Target, an archaeal NrdH-redoxin: MTRVVVYTAPNSEWCEKVKQFLKENDIRFDEVDLSKEPERIRELEQKSGQRGVPVIDVDGVIVVGFDEEKLIKALHL

Starting design, a 94-residue minibinder: PSNIILNPEEKELAEEIADNFYQLAYILAGQGPGAAEETKEIAEKVKESEGDYELKKEALELLKKKYPNNPEAKRVYREIERKLKRFKRLLKEQ

Modelled complex:
Amino acid sequence: MTRVVVYTAPNSEWCEKVKQFLKENDIRFDEVDLSKEPERIRELEQKSGQRGVPVIDVDGVIVVGFDEEKLIKALHL
Amino acid sequence: PSNIILNPEEKELAEEIADNFYQLAYILAGQGPGAAEETKEIAEKVKESEGDYELKKEALELLKKKYPNNPEAKRVYREIERKLKRFKRLLKEQ
Repeated sequence: MTRVVVYTAPNSEWCEKVKQFLKENDIRFDEVDLSKEPERIRELEQKSGQRGVPVIDVDGVIVVGFDEEKLIKALHL
Repeated sequence: PSNIILNPEEKELAEEIADNFYQLAYILAGQGPGAAEETKEIAEKVKESEGDYELKKEALELLKKKYPNNPEAKRVYREIERKLKRFKRLLKEQ
């Protein structure tokens, strides 16, 4: 089972585009809203080397930003 | 003072305070041009400040003055205030 986690913040068009892309492809995901769970910011930085959103973790493969080609590859779509 | 050696509890609390300032950058991104970047720069200074209580307090007061009316930010300001009181107390007990 592929585990997908999306790190988001409010007021981000790119976060909404990523979530829409995943939903359109029937991909279940957990959302981590960093404005509500600030203790997870260090987790994001450790995984991605930076603090910008969105970041998508697909079974340990880290995709920074809405990189559709990389998401397609990581998700085997 | 900025060159105090922090014990593990103080180090974790300082990291939590820094995380709250980064949280503010996410919250305040919608407040206007440059708000997110300005707040992120302040958060970075707070993270680098380690044991400097006064720098953290001044950073908080600056953001409260500049962005006084954002409801989500207000909740975080109060959280930082509580953590700063605890941080100051821990430093005195050292």

The site on the target combines helical residues P38, E39, I41, R42 and L44 with loop residues A9, P10, N11, L34, S35, R51 and V53. The binder meets it mainly through its first helix. All structures here, and all gains or losses in binding, are computed rather than measured. Every edit is to the binder and is made on the best design so far.

## Step 1: Y22D

Binder Y22, in the first helix, lies against target R51 and hydrogen-bonds to it. A colleague thinks Y22D binds more poorly than the starting design. Is that so?

Prediction: Yes, far more poorly, and no reliable pose emerges. Aspartate complements arginine's charge, but probably cannot replace the broad ring that rests against it.

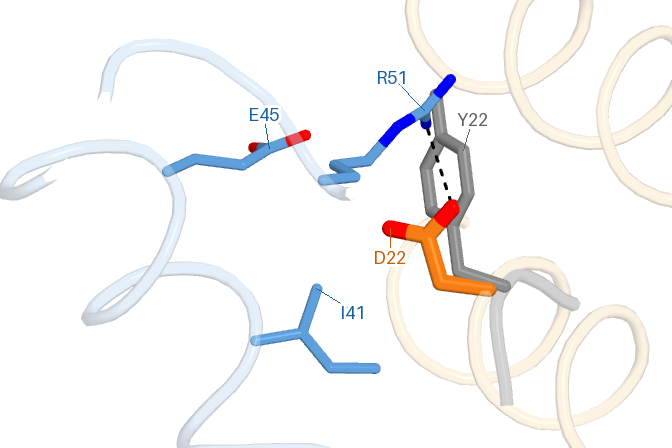
Y22D near target I41, E45 and R51, with the old side chain gray, the new one orange and target residues blue. Each close-up shows one of several predicted models, with close polar atoms joined by dashes; the discussion ignores those that don't recur across predictions.

## Step 2: Y22E

Does Y22E, which puts a longer acid in place of the same tyrosine beside target R51, reduce affinity?

Prediction: Yes, it reduces it, though less than Y22D, and the pose is again uncertain. Extra reach may help, but neither acid seems to substitute for aromatic packing.

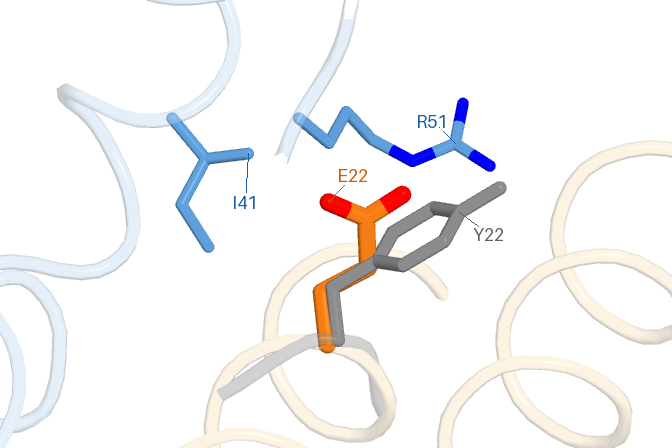
Y22E with target I41 and R51.

## Step 3: Y22E, Y26M, E72D

Binder Y26, a turn beyond Y22, packs against target A9, L34 and I41 and hydrogen-bonds to the R51 backbone. Binder E72, in the fourth helix, has no lasting target contact. Should Y22E with Y26M and E72D count as a gain in binding?

Prediction: No, it loses heavily and has no dependable pose. The drop exceeds that of Y22E alone, plausibly because methionine lacks Y26's ring and hydroxyl, though E72D may contribute.

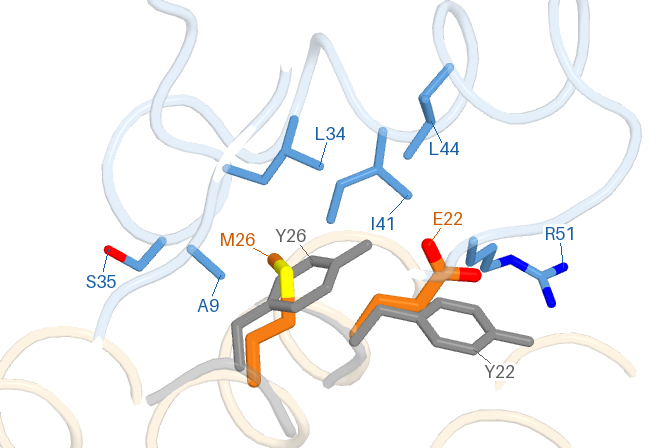
Y26M and Y22E laid onto the earlier pose, near target A9, L34, I41 and R51.

## Step 4: I27K

Binder I27, in the first helix, only grazes target N11 and S35. Suppose I27K is introduced. What happens to binding?

Prediction: It likely weakens sharply, leaving the pose unresolved. Such faint contacts do not explain the loss; perhaps a nonpolar side chain here supports the binder's own packing.

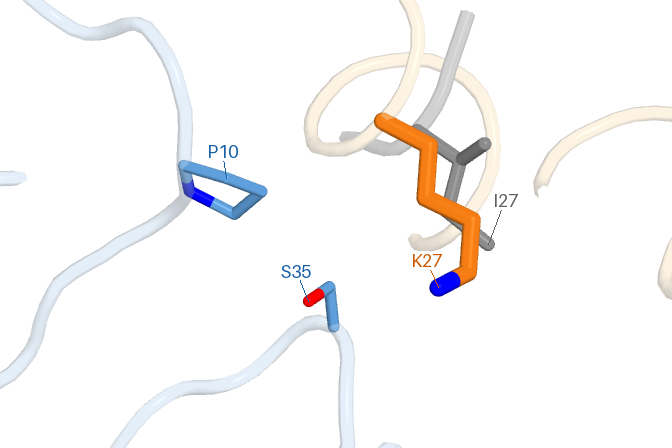
I27K with target P10 and S35.

## Step 5: N20V, Y22E, I27T

Binder N20 brushes target P38, while Y22 holds target R51 and I27 skims the target's loops. Is the colleague right to expect poorer binding from N20V, Y22E and I27T together?

Prediction: Yes, much poorer, with no trustworthy pose. Y22E alone costs less, so N20V, I27T or both probably add to the damage.

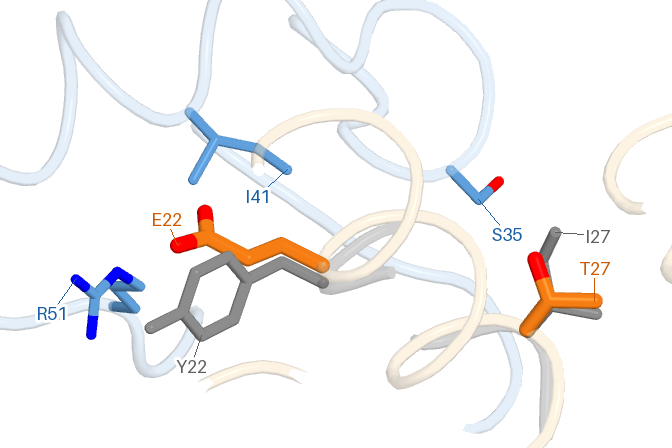
Y22E and I27T laid onto the earlier pose, near target S35, I41 and R51.

## Step 6: D19E, E44W, E72V

Binder D19, in the first helix, packs against target P38 and forms a salt bridge with R42. Binder E44, in the second helix, and E72 make no steady target contact. Do D19E, E44W and E72V reduce affinity?

Prediction: Yes, greatly, and the binder cannot be placed with confidence. Glutamate keeps the charge but may be too long between P38 and R42, although the other edits could be responsible.

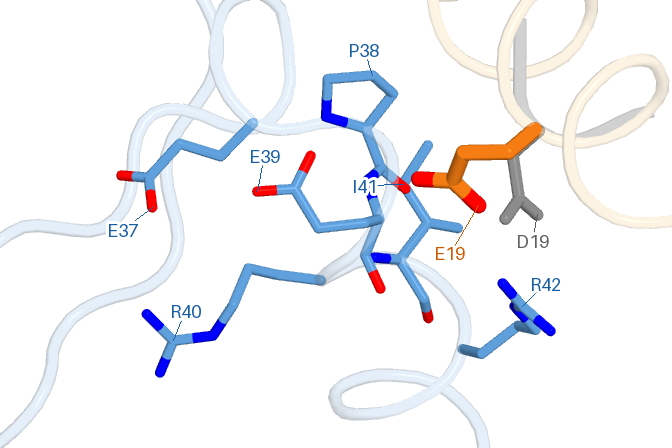
D19E laid onto the earlier pose, near target P38, E39, I41 and R42.

## Step 7: Q23N

Binder Q23, in the first helix, hydrogen-bonds to the backbone of target S35 and packs against S35 and P38. Is Q23N a gain-of-binding variant?

Prediction: No, it loses a great deal, and no clear pose remains. Asparagine offers the same amide one carbon shorter, so reach to that backbone probably matters.

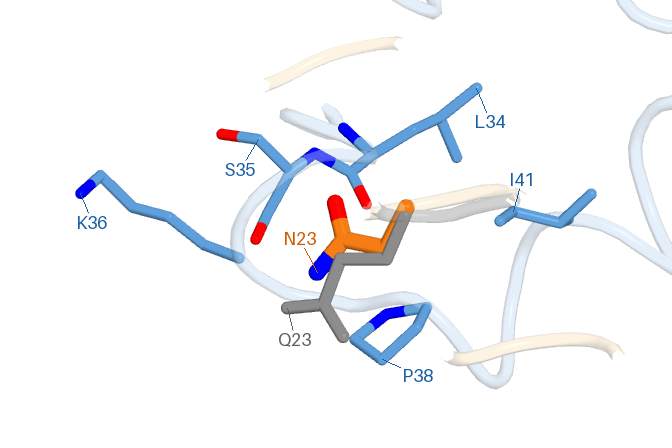
Q23N with target L34, S35 and P38.

## Step 8: E15D, K47E, R75K

Binder E15 lightly touches target R42. Binder K47, in the second helix, sits near the like charge of target R51, and binder R75 has no steady target contact. What happens if E15D, K47E and R75K are introduced?

Prediction: Binding likely improves, and all three edits carry forward. E47 forms a salt bridge with R51, while D15 and K75 change little in their contacts. Turning repulsion into attraction is the likeliest cause, though K47E is not tested alone.

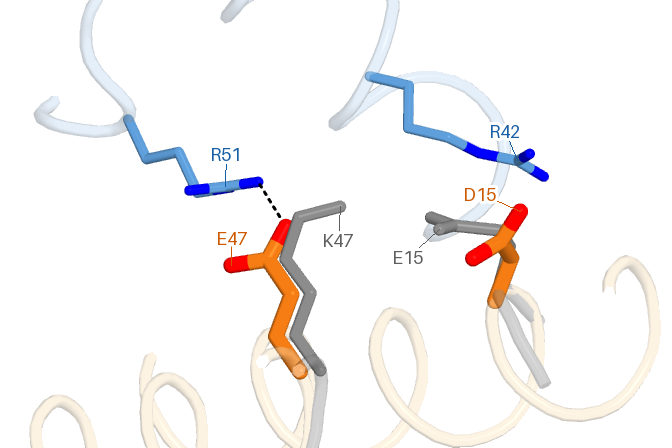
K47E and E15D with target R42 and R51.

## Step 9: E12D, N20D, Q23H

Binder E12 forms a salt bridge with target R42, N20 brushes P38, and Q23 bonds to the S35 backbone. The colleague suspects that E12D, N20D and Q23H bind more poorly than the best design so far. Do they?

Prediction: Yes, by a wide margin, with no settled pose. A shorter acid may miss R42 and histidine may not reproduce glutamine's hydrogen bond, but the effects cannot be separated.

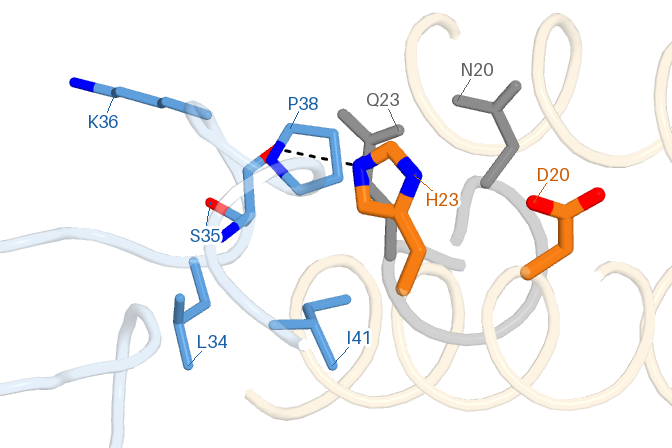
Q23H and N20D near target S35, P38 and I41.

## Step 10: K74Q

Binder K74, in the fourth helix, has no regular contact with the target. Does K74Q reduce affinity?

Prediction: No, it leaves it about as is, and the edit is not kept. Q74 also stays clear of the target, which probably explains the indifference.

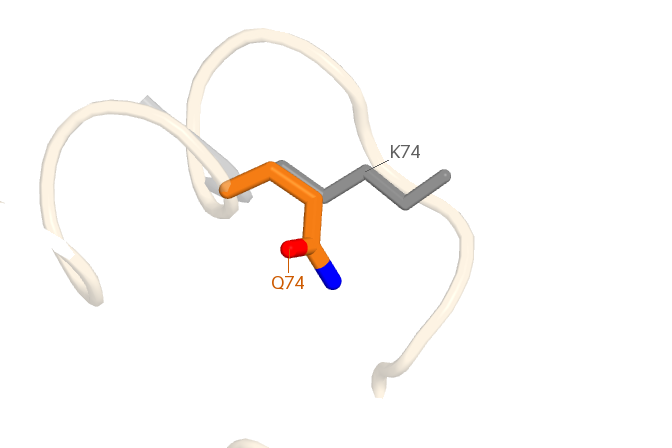
K74Q, with no target residue close enough to draw.

## Step 11: A25M

Binder A25, in the first helix, makes no steady target contact. Should A25M be considered a gain in binding?

Prediction: Yes, it gains, and it joins the best design so far. M25 just reaches target R51, and binder Y22 now also packs against target I41. The larger side chain may help by settling that tyrosine into the site.

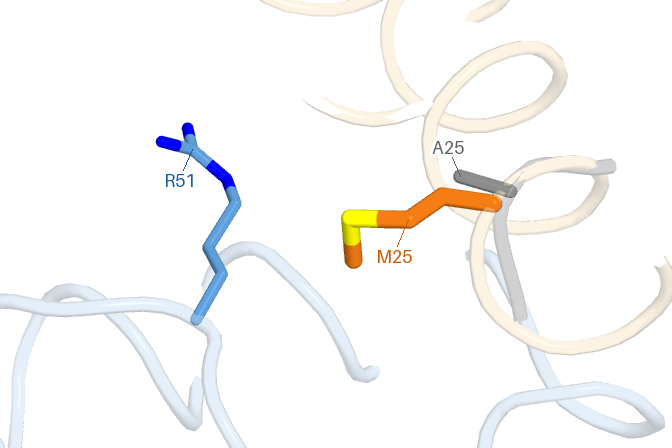
A25M with target R51.

## Step 12: D19W, N20R, Y26N

Binder D19 packs against target P38 and R42 and pairs with the latter's charge. N20 grazes P38, and Y26 covers target A9, L34 and I41. Suppose D19W, N20R and Y26N are made. How does binding respond?

Prediction: It probably weakens severely, and no credible pose is found. Losing both an acid and a large packing ring could account for this, with no single edit isolated.

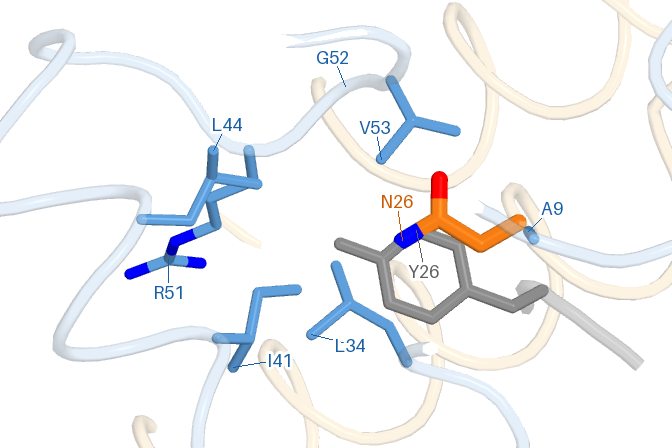
Y26N among target A9, L34, I41, R51 and V53.

## Step 13: D15E, I27T, E72K

In the current model, binder D15 forms a salt bridge with target R42, I27 skims target N11 and S35, and E72 grazes target K36. Would the colleague be right that D15E, I27T and E72K weaken binding?

Prediction: Yes, drastically, and the pose is in doubt. Position 15 is glutamate in the starting design too, so suspicion falls more on polar T27 or on K72 repelling target K36.

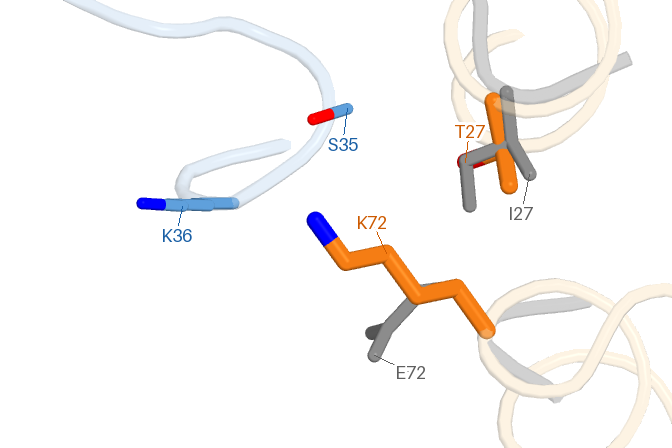
I27T and E72K with target S35 and K36.

## Step 14: E12Y, Y22Q, G30T

Binder E12 pairs with target R42, Y22 packs against I41 and R51, and binder G30 lightly meets target N11. Do E12Y, Y22Q and G30T lower affinity?

Prediction: Yes, steeply, with no reliable placement. Losing the Y22 ring fits the earlier results, but removing E12's charge or adding bulk at G30 may also hurt.

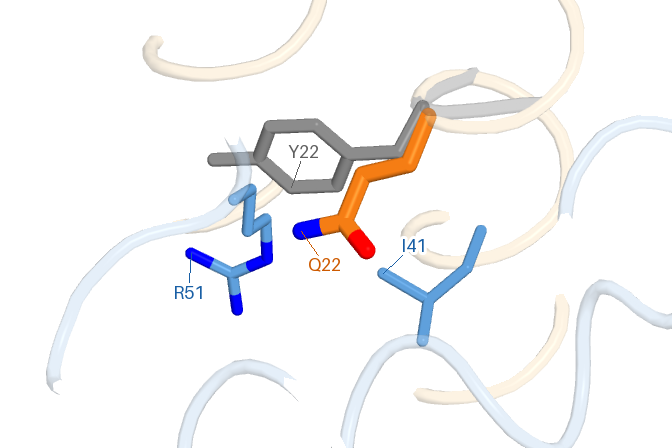
Y22Q laid onto the earlier pose, beside target I41 and R51.

## Step 15: M25R, I27S, E72T

Binder M25, I27 and E72 make only glancing contacts, with target R51, with N11 and S35, and with K36, respectively. Do M25R, I27S and E72T amount to a gain in binding?

Prediction: No, to a large loss, without a convincing pose. R25 may repel target R51, and position 27 again loses its nonpolar side chain; either could contribute.

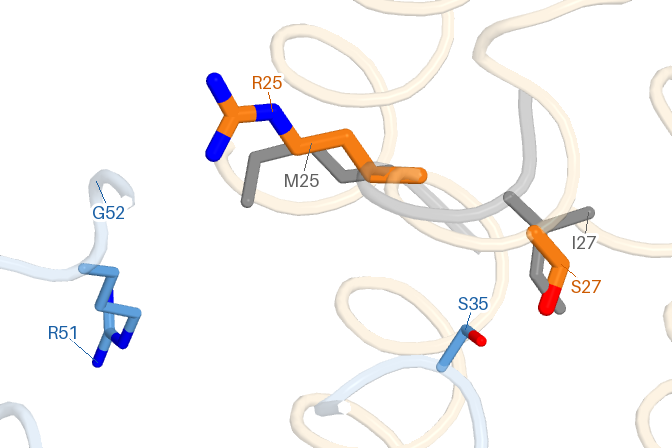
M25R and I27S near target S35, R51 and G52.

## Step 16: D15A, L62I, K74Q

Binder D15 has its salt bridge to target R42, while binder L62, in the third helix, and K74 lack steady target contacts. What would D15A, L62I and K74Q do to binding?

Prediction: It would likely improve, and all three are kept. A15 only grazes R42, and I62 and Q74 remain off the interface. The contacts do not explain the gain. K74Q alone is neutral, so alanine's preference for helices or internal packing by I62 may be involved.

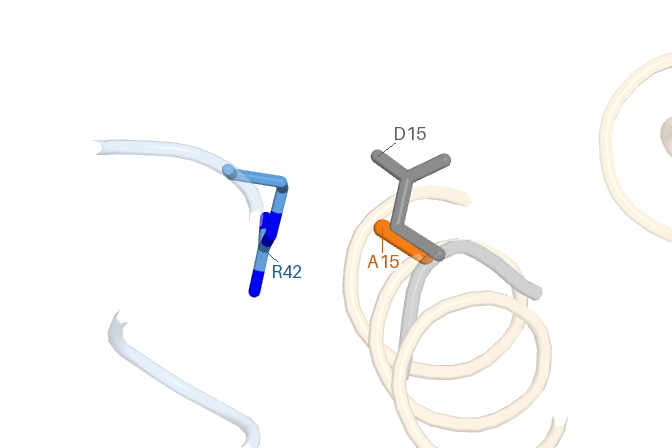
D15A with target R42.

## Step 17: A15L, M25H, E47K

Binder A15 and M25 lightly touch target R42 and R51, respectively, and E47 forms a salt bridge with R51. The colleague expects A15L, M25H and E47K to bind more poorly. Is that true?

Prediction: Yes, far more poorly. L15 packs against target R42 and H25 has no steady contact. K47 pairs with target E45 and lies against R51, which now bridges to binder D19. Binder Y22 loses its hydrogen bond to R51 and its packing on I41. This rearrangement around R51 probably outweighs the new contacts.

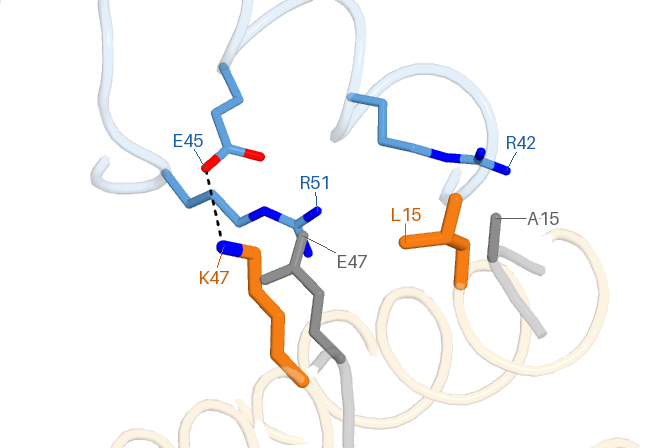
E47K and A15L with target R42, E45 and R51.

## What the target wants

The best design overall comes from step 16 and differs from the start by E15A, A25M, K47E, L62I, K74Q and R75K. It is predicted to bind far better, with a confidently modelled interface.

Its sequence: PSNIILNPEEKELAAEIADNFYQLMYILAGQGPGAAEETKEIAEKVEESEGDYELKKEALEILKKKYPNNPEAQKVYREIERKLKRFKRLLKEQ

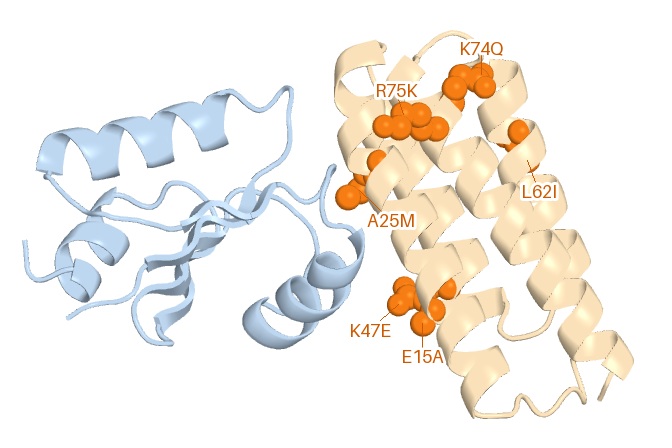
The final complex, with the target pale blue, the binder pale orange and side chains that differ from the start as orange spheres.

The predictions favor two tyrosines on the binder's first helix. Y22 packs against target I41 and R51 and hydrogen-bonds to R51. Y26 covers target A9, L34, S35, I41 and V53 and bonds to the R51 backbone. Between them, binder position 23 suits glutamine, long enough to reach the target's S35 backbone. Methionine at binder position 25 helps, and isoleucine at 27 is worth keeping despite its slight contact.

Around this core, the predictions favor acids facing the target's arginines: binder E12 and D19 for R42, and E47 for R51. That evidence comes from combined edits, and a further acid at binder position 15 appears unnecessary. They disfavor trading Y22's ring for an acid, shortening Q23 and putting lysine at 27. Less certainly, they also disfavor replacing Y26 or placing positive charge near target R51.